# Shaping a helical minibinder against a STAS protein

The starting design is a 66-residue minibinder that lays two helices and their connecting loop against the sulfate transporter/antisigma-factor antagonist STAS from Frankiaceae.

Target sequence: MQVQAGQLRMSVTQSEREVIIILDGELDTRGRLRFRQQIHELLGRGGTDVVVDVGGLSAIDIAGMAALLRADLLLRGVHSTVRIRGASPAFMALLRSTGLTGRLHVEPGSRRPATGTPRATATSSAR

Starting binder: SREELEDAYKRYKALRVAVDKLIRQARKLIKENGGDEDDKLLLKFLKEHKKVIKSRIKKLKKRLNA

Co-folded model of the target and the binder:
């Protein structure tokens, strides 16, 4: 059986009150399937706030945007929310064109100039 | 001001063109993906977005022609 390396990779970090889903790769028709599975698992927990970090996305299209919209709808139904982190200019352009800027909660880049976020990414990963 | 109204009108006209293209893309996805619920939901939101855009264009045009 040939296993294709995922076009979308996800990392999940959980704290007491929120789950952070880190997306890497492409969020499109095929990639969104893995994202949907993760959202389904979170629906069973209820009441958990979700952060989706899209900073590692190399591409997103309207199928990916549709999956984010559906995730927001479903999670609100169980008293959770979805917040988007790390949105690129391309992500924001698609968000504006689809009319979802008032629907999906995108964290602002910064309310003040970048002053060194505690999560500085100065790690020289071998990978 | 009138300049602000003209700028808004041009912006909304361009947005309408963009949304029409996205609606066509969403319909194509629905056909290709067998009526996927995500795609259907997005199409519903795009149609509502287009209605608001059309209403804004109409109001702006009326004010510019007054």
């Amino acid at each position: 059986m040939q296993v294709q390396a995922g076009q979308l990779r996800m990392s999940v970090t959980q704290s007491e009150r929120e789950v952070i889903i880190i997306l890497d790769g492409e969020l499109d028709t095929r990639g969104r399937l893995r994202f949907r599975q993760q959202i389904h698992e979170l629906l069973g927990r209820g009441g958990t706030d979700v952060v989706v970090d899209v900073g590692g996305l190399s591409a997103i299209d309207i199928a990916g945007m549709a999956a984010l919209l559906r995730a927001d709808l479903l999670l609100r139904g169980v008293h959770s929310t979805v917040r988007i982190r790390g949105a690129s200019p391309a992500f924001m352009a698609l968000l504006r064109s689809t009319g979802l800027t008032g629907r999906l909660h995108v964290e602002p880049g910064s309310r003040r100039p970048a002053t060194g976020t505690p999560r500085a990414t100065a790690t020289s990963s071998a990978r | 001001s009138r300049e602000e109204l003209e700028d808004a009108y041009k912006r909304y006209k361009a947005l309408r063109v963009a949304v029409d293209k996205l609606i066509r893309q969403a319909r194509k996805l629905i056909k290709e993906n067998g009526g996927d619920e995500d795609d259907k939901l997005l199409l519903k939101f795009l149609k509502e977005h287009k209605k608001v855009i059309k209403s804004r264009i109409k109001k702006l045009k009326k004010r510019l022609n007054a």

In and just after the loop, binder Asp36, Asp38 and Asp39 form salt bridges with a positive patch made by target Arg32 and Arg36. Along the second helix, binder Leu41, Leu42 and Phe45 cover a largely nonpolar surface that includes target Ile62, Ala66, Leu69 and Leu100. Farther on, binder Leu46 meets target Thr98, and binder His49 hydrogen-bonds to the backbone of target Gly99. From the first helix, Leu22 lies against target Ser97 and Thr98, while binder Gln25 and Leu29 meet target Ile62.

All structures and outcomes here come from computational prediction, and none was measured in a laboratory. Each variant is compared with the parent sequence, meaning the best design up to that point, and replacements always refer to the binder.

## Asp38Gln

Problem: What happens when Asp38Gln puts a neutral amide early in the second helix?

Solution: Predicted binding is much weaker. Aspartate forms a salt bridge with target Arg36 and contacts target Ala66, Ala67 and Arg70, whereas glutamine keeps only Arg70. Binder Asp36 also trades its bridge to target Arg32 for one to Arg70. A negative charge at position 38 probably helps seat the binder among these arginines.

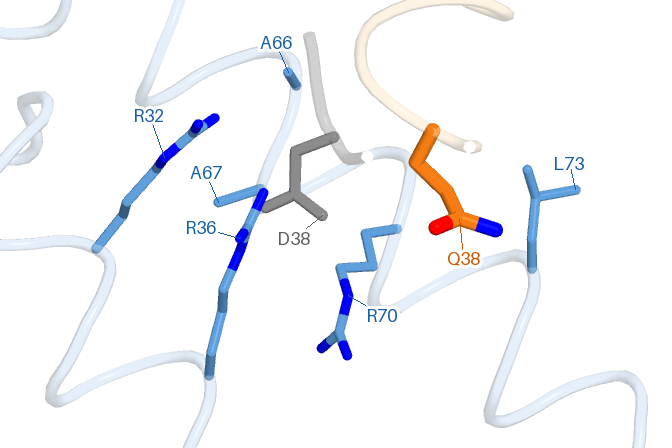
Asp38Gln, with the old side chain in gray, the new one in orange and target residues, including Arg32, Arg36 and Arg70, in blue. Only one of the repeated predictions is pictured each time, with dashes for its possible hydrogen bonds; the discussion ignores those that don't recur across predictions.

## Gln25Leu

Problem: How does the first helix respond to the nonpolar replacement Gln25Leu?

Solution: Predicted affinity falls sharply. Position 25 moves its contact from target Ile62 to Ala63, and the binder shifts. Binder Leu15 gains contacts with target Ser97, Thr98 and Gly99, but binder Leu29 leaves target Ile62 and Ala63. The new arrangement apparently fits less well.

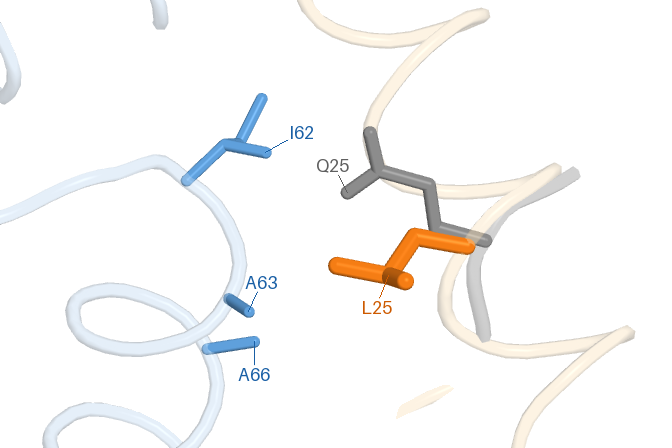
Gln25Leu near target Ile62, Ala63 and Ala66, with the old binder laid onto the new pose.

## Leu42Met

Problem: What does a longer, unbranched side chain do in Leu42Met?

Solution: Predicted binding is stronger, and this variant becomes the parent sequence. Methionine keeps leucine's contacts with target Ile62 and Ala66 and extends to target Met65 and Thr98. Binder Leu22 also gains target Ile62. The flexible chain likely fills this mostly nonpolar space more completely.

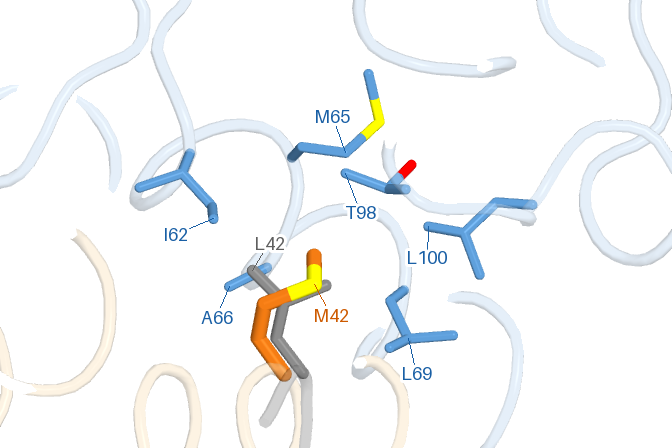
Leu42Met among target Ile62, Met65, Ala66 and Thr98.

## Gln25Pro

Problem: What follows when Gln25Pro places proline within the first helix?

Solution: The predicted effect is negative. Glutamine only grazes target Ile62 in the parent sequence, and proline makes no lasting contact. With so little contact lost, the cost may lie in the helix itself, since proline cannot donate a backbone hydrogen bond.

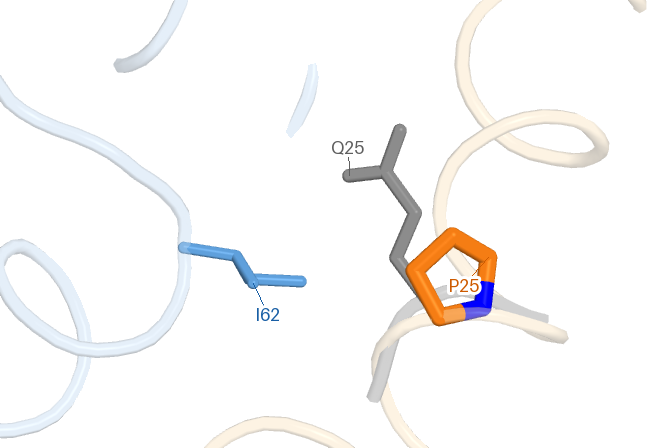
Gln25Pro shown with target Ile62.

## Ala26Phe

Problem: How does Ala26Phe, which adds an aromatic ring to the first helix, fare?

Solution: It is predicted to be very harmful. Alanine just brushes target Ile62. Phenylalanine rests against target Ile62 and Ala63, but the binder sits differently, suggesting that the original arrangement has no room for the ring. Added contact at one position need not improve the whole interface.

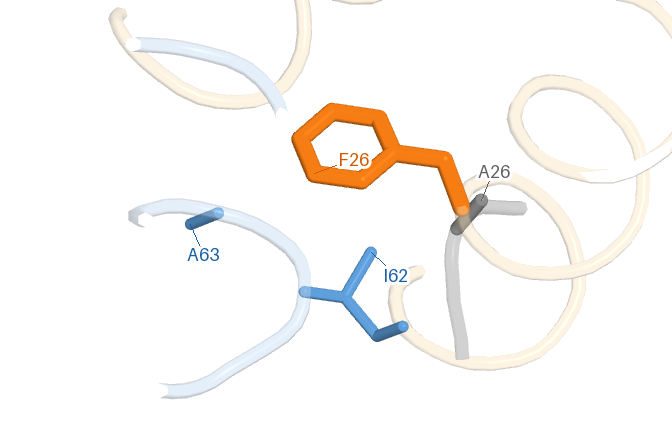
Ala26Phe beside target Ile62 and Ala63.

## Asp39Thr

Problem: What is the effect of Asp39Thr, which exchanges an acid for a neutral polar residue?

Solution: Predicted affinity falls. The salt bridge from this second-helix position to target Arg32 becomes a hydrogen bond. Binder Met42 picks up target Leu100, but that apparently does not offset the lost charge pairing.

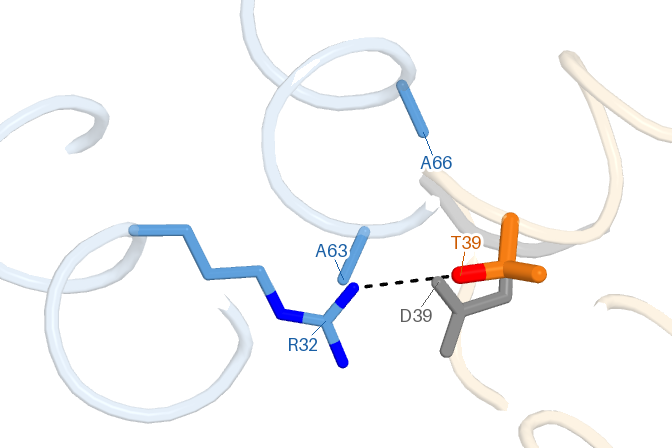
Asp39Thr with target Arg32, Ala63 and Ala66.

## Asp38Glu + Leu41Ile

Problem: What do the conservative replacements Asp38Glu + Leu41Ile do together?

Solution: Predicted binding is about the same, and the parent sequence stays. Glutamate keeps the bridge to target Arg36 and adds one to target Arg32. Isoleucine, like leucine, meets target Leu69, Arg70 and Leu73. Preserving charge and nonpolar character seems sufficient, although neither replacement is tested alone.

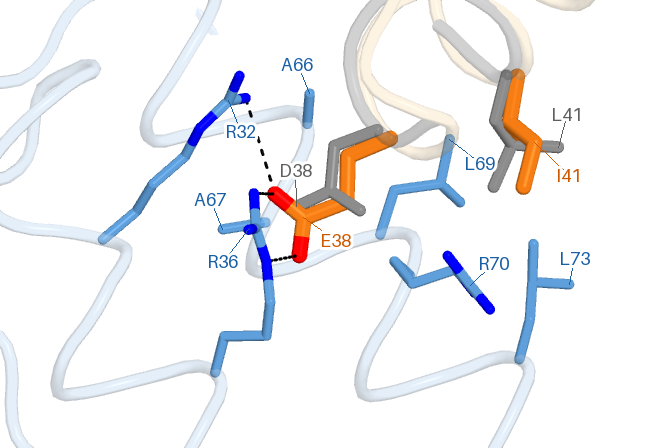
Asp38Glu + Leu41Ile with target Arg32, Arg36, Leu69, Arg70 and Leu73.

## Met42Ser

Problem: What happens when Met42Ser makes this central position small and polar?

Solution: Predicted affinity falls steeply. Of methionine's target partners, Ile62, Met65, Ala66 and Thr98, serine reaches only Ala66. The predicted order of methionine, then leucine, then serine suggests that nonpolar reach matters here.

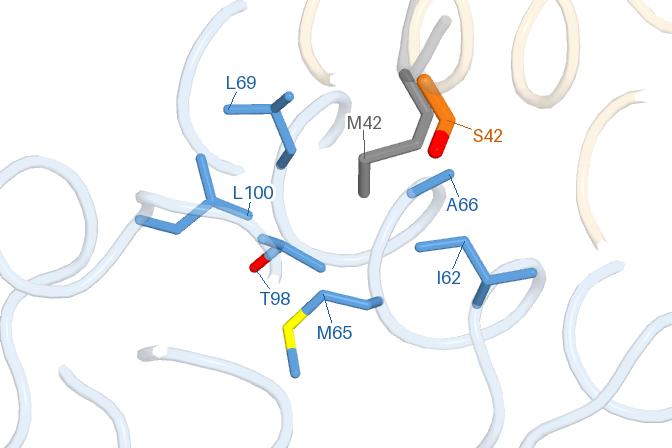
Met42Ser among target Ile62, Met65, Ala66 and Thr98.

## Leu46Tyr

Problem: One turn farther along the second helix, how does Leu46Tyr perform?

Solution: The predicted effect is strongly negative. Leucine's side-chain packing against target Thr98 gives way to a hydrogen bond with that residue's backbone. Binder Glu37 and Asp38 gain salt bridges, but binder Leu22 loses target Ile62 and Ser97, and binder Leu41 loses target Leu69. The bulky ring may disturb how both helices fit.

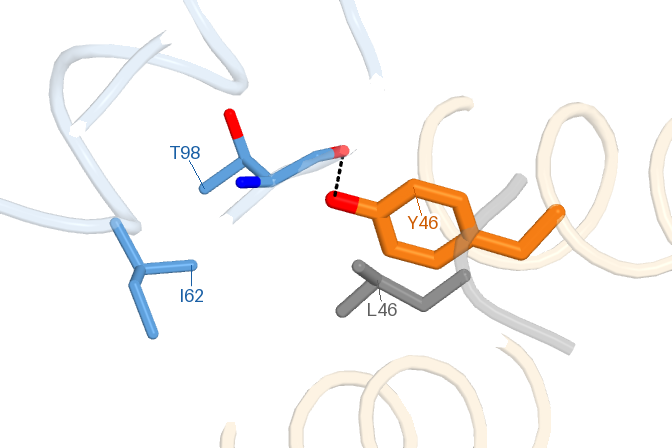
Leu46Tyr near target Ile62 and Thr98.

## Asp38Arg

Problem: What does reversing a charge with Asp38Arg do?

Solution: Predicted binding is far weaker. Aspartate pairs with target Arg36, but the arginine variant cannot be placed reliably, so its contacts are unknown. Repulsion from target Arg32, Arg36 and Arg70 is a plausible cause.

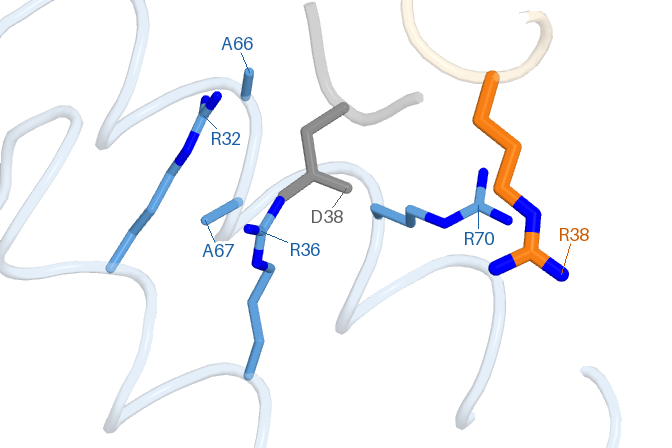
Asp38Arg laid onto the earlier design's pose, with target Arg32, Arg36 and Arg70.

## Leu15Phe

Problem: How does Leu15Phe, a larger side chain at the edge of the interface, affect the design?

Solution: Predicted affinity is essentially unchanged, and the replacement is not kept. Leucine skims target Arg96 and Ser97, while phenylalanine finds no consistent partner. Binder His49 loses its hydrogen bond to the backbone of target Gly99; the contacts do not explain why this carries no clear cost.

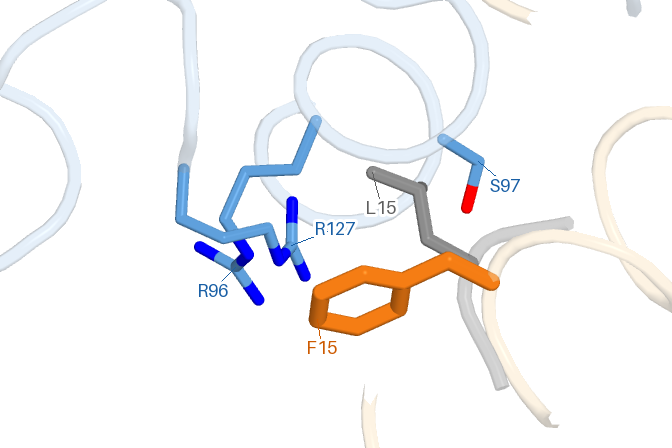
Leu15Phe with target Arg96, Ser97 and Arg127.

## Ala26Gly + Asp36Ser

Problem: What comes of Ala26Gly + Asp36Ser, which trims side chains in the first helix and the loop?

Solution: The pair is predicted to be very harmful. Glycine loses alanine's faint contact with target Ile62. Serine makes only glancing contact with target Arg32 and Arg36, where aspartate forms salt bridges. Lost charge pairing, a helix loosened by glycine, or both could be responsible.

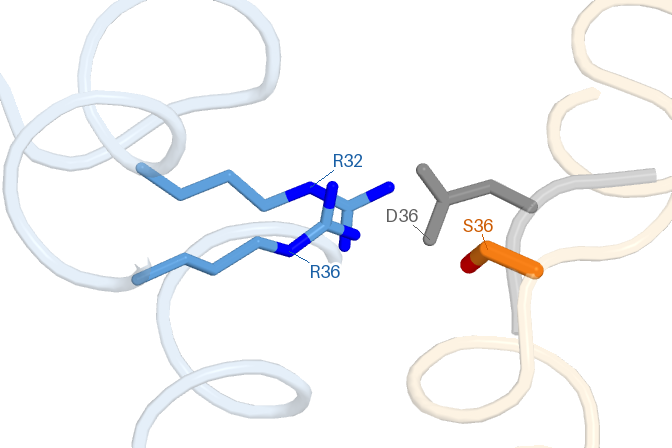
Asp36Ser with target Arg32 and Arg36.

## Glu37Pro + Phe45Trp

Problem: How does the second helix respond to Glu37Pro + Phe45Trp?

Solution: Predicted affinity rises, and both replacements join Met42 in the parent sequence. Proline settles against target Arg70, which glutamate hardly reaches. Tryptophan retains phenylalanine's contacts with target Leu69, Leu100 and Arg103, adds Gly99, and hydrogen-bonds to the target backbone at Thr98 and Gly99. Binder Asp38 also gains a bridge to target Arg32.

Proline often suits the start of a helix, and tryptophan has a ring NH that phenylalanine lacks. Either may contribute, but their effects are not separated.

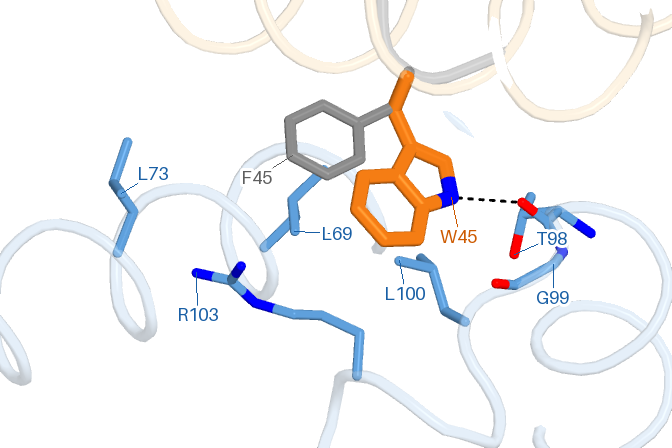
Phe45Trp among target Leu69, Thr98, Gly99, Leu100 and Arg103.

## His49Asp

Problem: What happens when His49Asp introduces an acid at the end of the interface farthest from the binder's loop?

Solution: Predicted binding is much weaker. Histidine lies against target Thr98 and Gly99 and hydrogen-bonds to the backbone of target Ser97 and Gly99. The variant's placement is too uncertain to interpret. Aspartate is shorter and normally cannot donate a side-chain hydrogen bond, so it may match this stretch of backbone poorly.

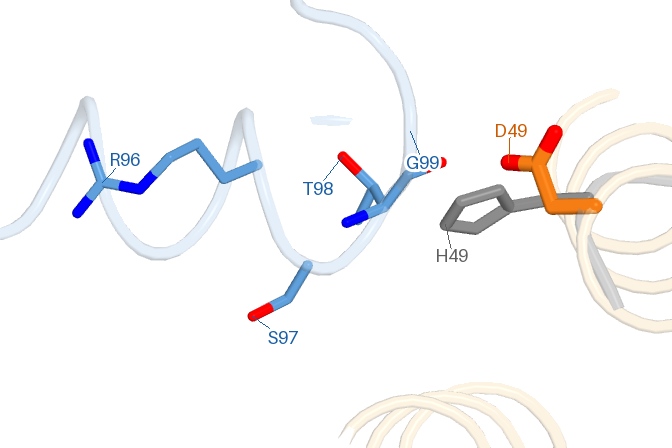
His49Asp laid onto the earlier design's pose, with target Ser97, Thr98 and Gly99.

## Leu22His

Problem: What does a polar ring do on the first helix in Leu22His?

Solution: The predicted effect is neutral, so leucine stays. Histidine keeps the contacts with target Ile62, Ser97 and Thr98 and adds a hydrogen bond to Ser97. Meanwhile, binder His49 loses its bond to that serine's backbone, and binder Met42 loses target Ile62. Gains and losses may cancel.

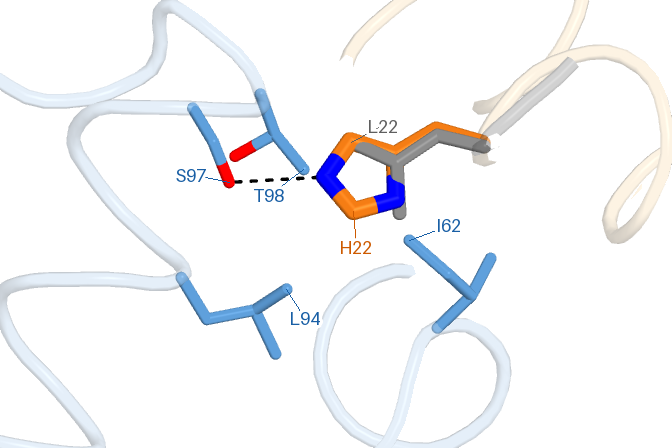
Leu22His with target Ile62, Leu94, Ser97 and Thr98.

## Asn33Leu

Problem: How does Asn33Leu, a nonpolar replacement near the end of the first helix, fare?

Solution: It is predicted to be harmless but brings no clear gain and is not kept. Both side chains only brush target Thr29 and Arg32, so the position seems peripheral. Elsewhere, binder Met42 gains target Leu69 while binder Leu29 loses target Ile62.

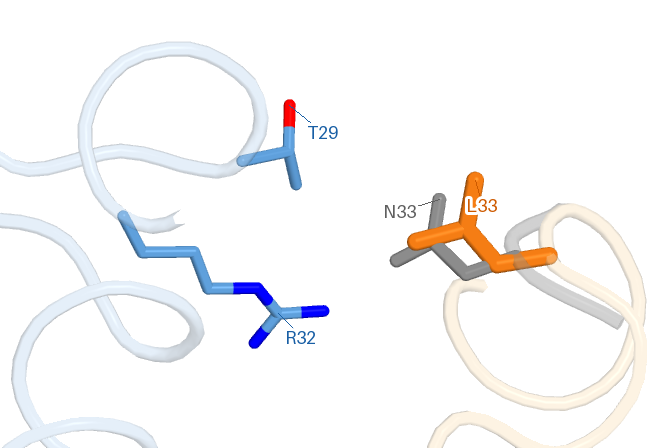
Asn33Leu near target Thr29 and Arg32.

## Pro37Asp + Asp38Tyr

Problem: What results when Pro37Asp + Asp38Tyr moves the acid back one position and puts a ring in its place?

Solution: Predicted affinity falls, and the pair is dropped. Binder Asp37 loses proline's contact with target Arg70 and finds no stable substitute. Tyrosine lies against target Arg70, Leu73 and Leu74, but position 38 gives up its bridges to target Arg32, Arg36 and Arg70. A neighboring acid apparently cannot take over that role, though losing proline may also matter.

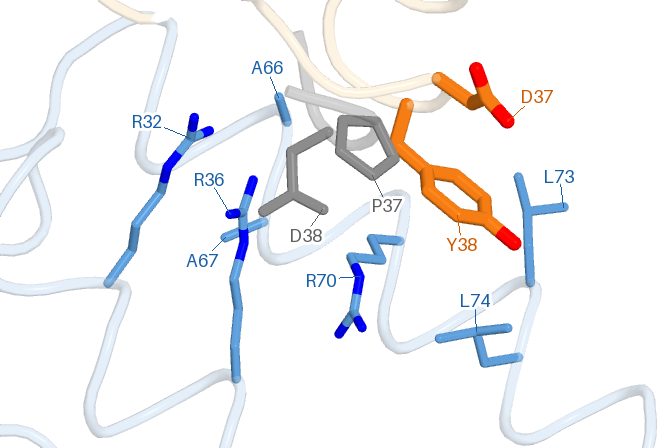
Pro37Asp + Asp38Tyr with target Arg32, Arg36, Arg70, Leu73 and Leu74.

## Leu42Met + Glu37Pro + Phe45Trp

The best design overall carries these three replacements. Its predicted binding is stronger than that of the starting design, and its interface is modelled with confidence.

Final binder: SREELEDAYKRYKALRVAVDKLIRQARKLIKENGGDPDDKLMLKWLKEHKKVIKSRIKKLKKRLNA

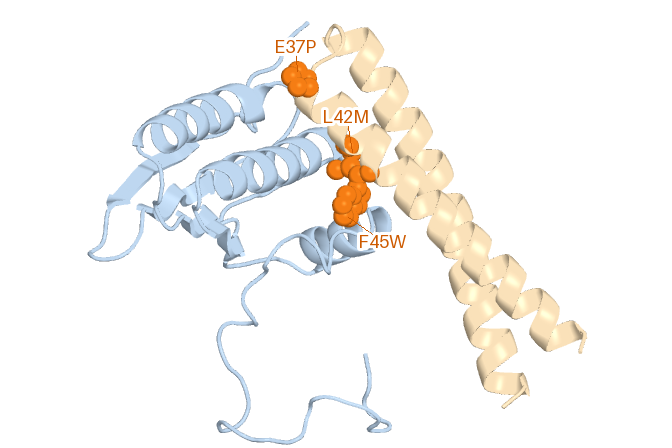
The final complex, with the target in pale blue, the binder in pale orange and the side chains from Glu37Pro, Leu42Met and Phe45Trp as orange spheres.

## What this target wants from a binder

The predictions favor acids at binder positions 36, 38 and 39, facing target Arg32, Arg36 and Arg70. The evidence is firmest at 38, where glutamate is tolerated alongside Leu41Ile but every variant without an acid fares worse. The case for 36 rests on its salt bridges and a paired replacement.

In the middle, they favor nonpolar side chains: leucine or isoleucine at binder position 41, and methionine at 42, reaching target Ile62, Met65 and Ala66. Around target Thr98 and Gly99, they favor leucine at binder position 46 and rings able to hydrogen-bond to the backbone, namely binder His49 and Trp45, the latter tested only together with Pro37.

The predictions argue against a positive charge at binder position 38, a small polar residue at 42, an acid at 49, bulky rings at 26 or 46, and leucine or proline at 25. Binder positions 15, 22 and 33 each tolerate the replacement tried, without a predicted gain.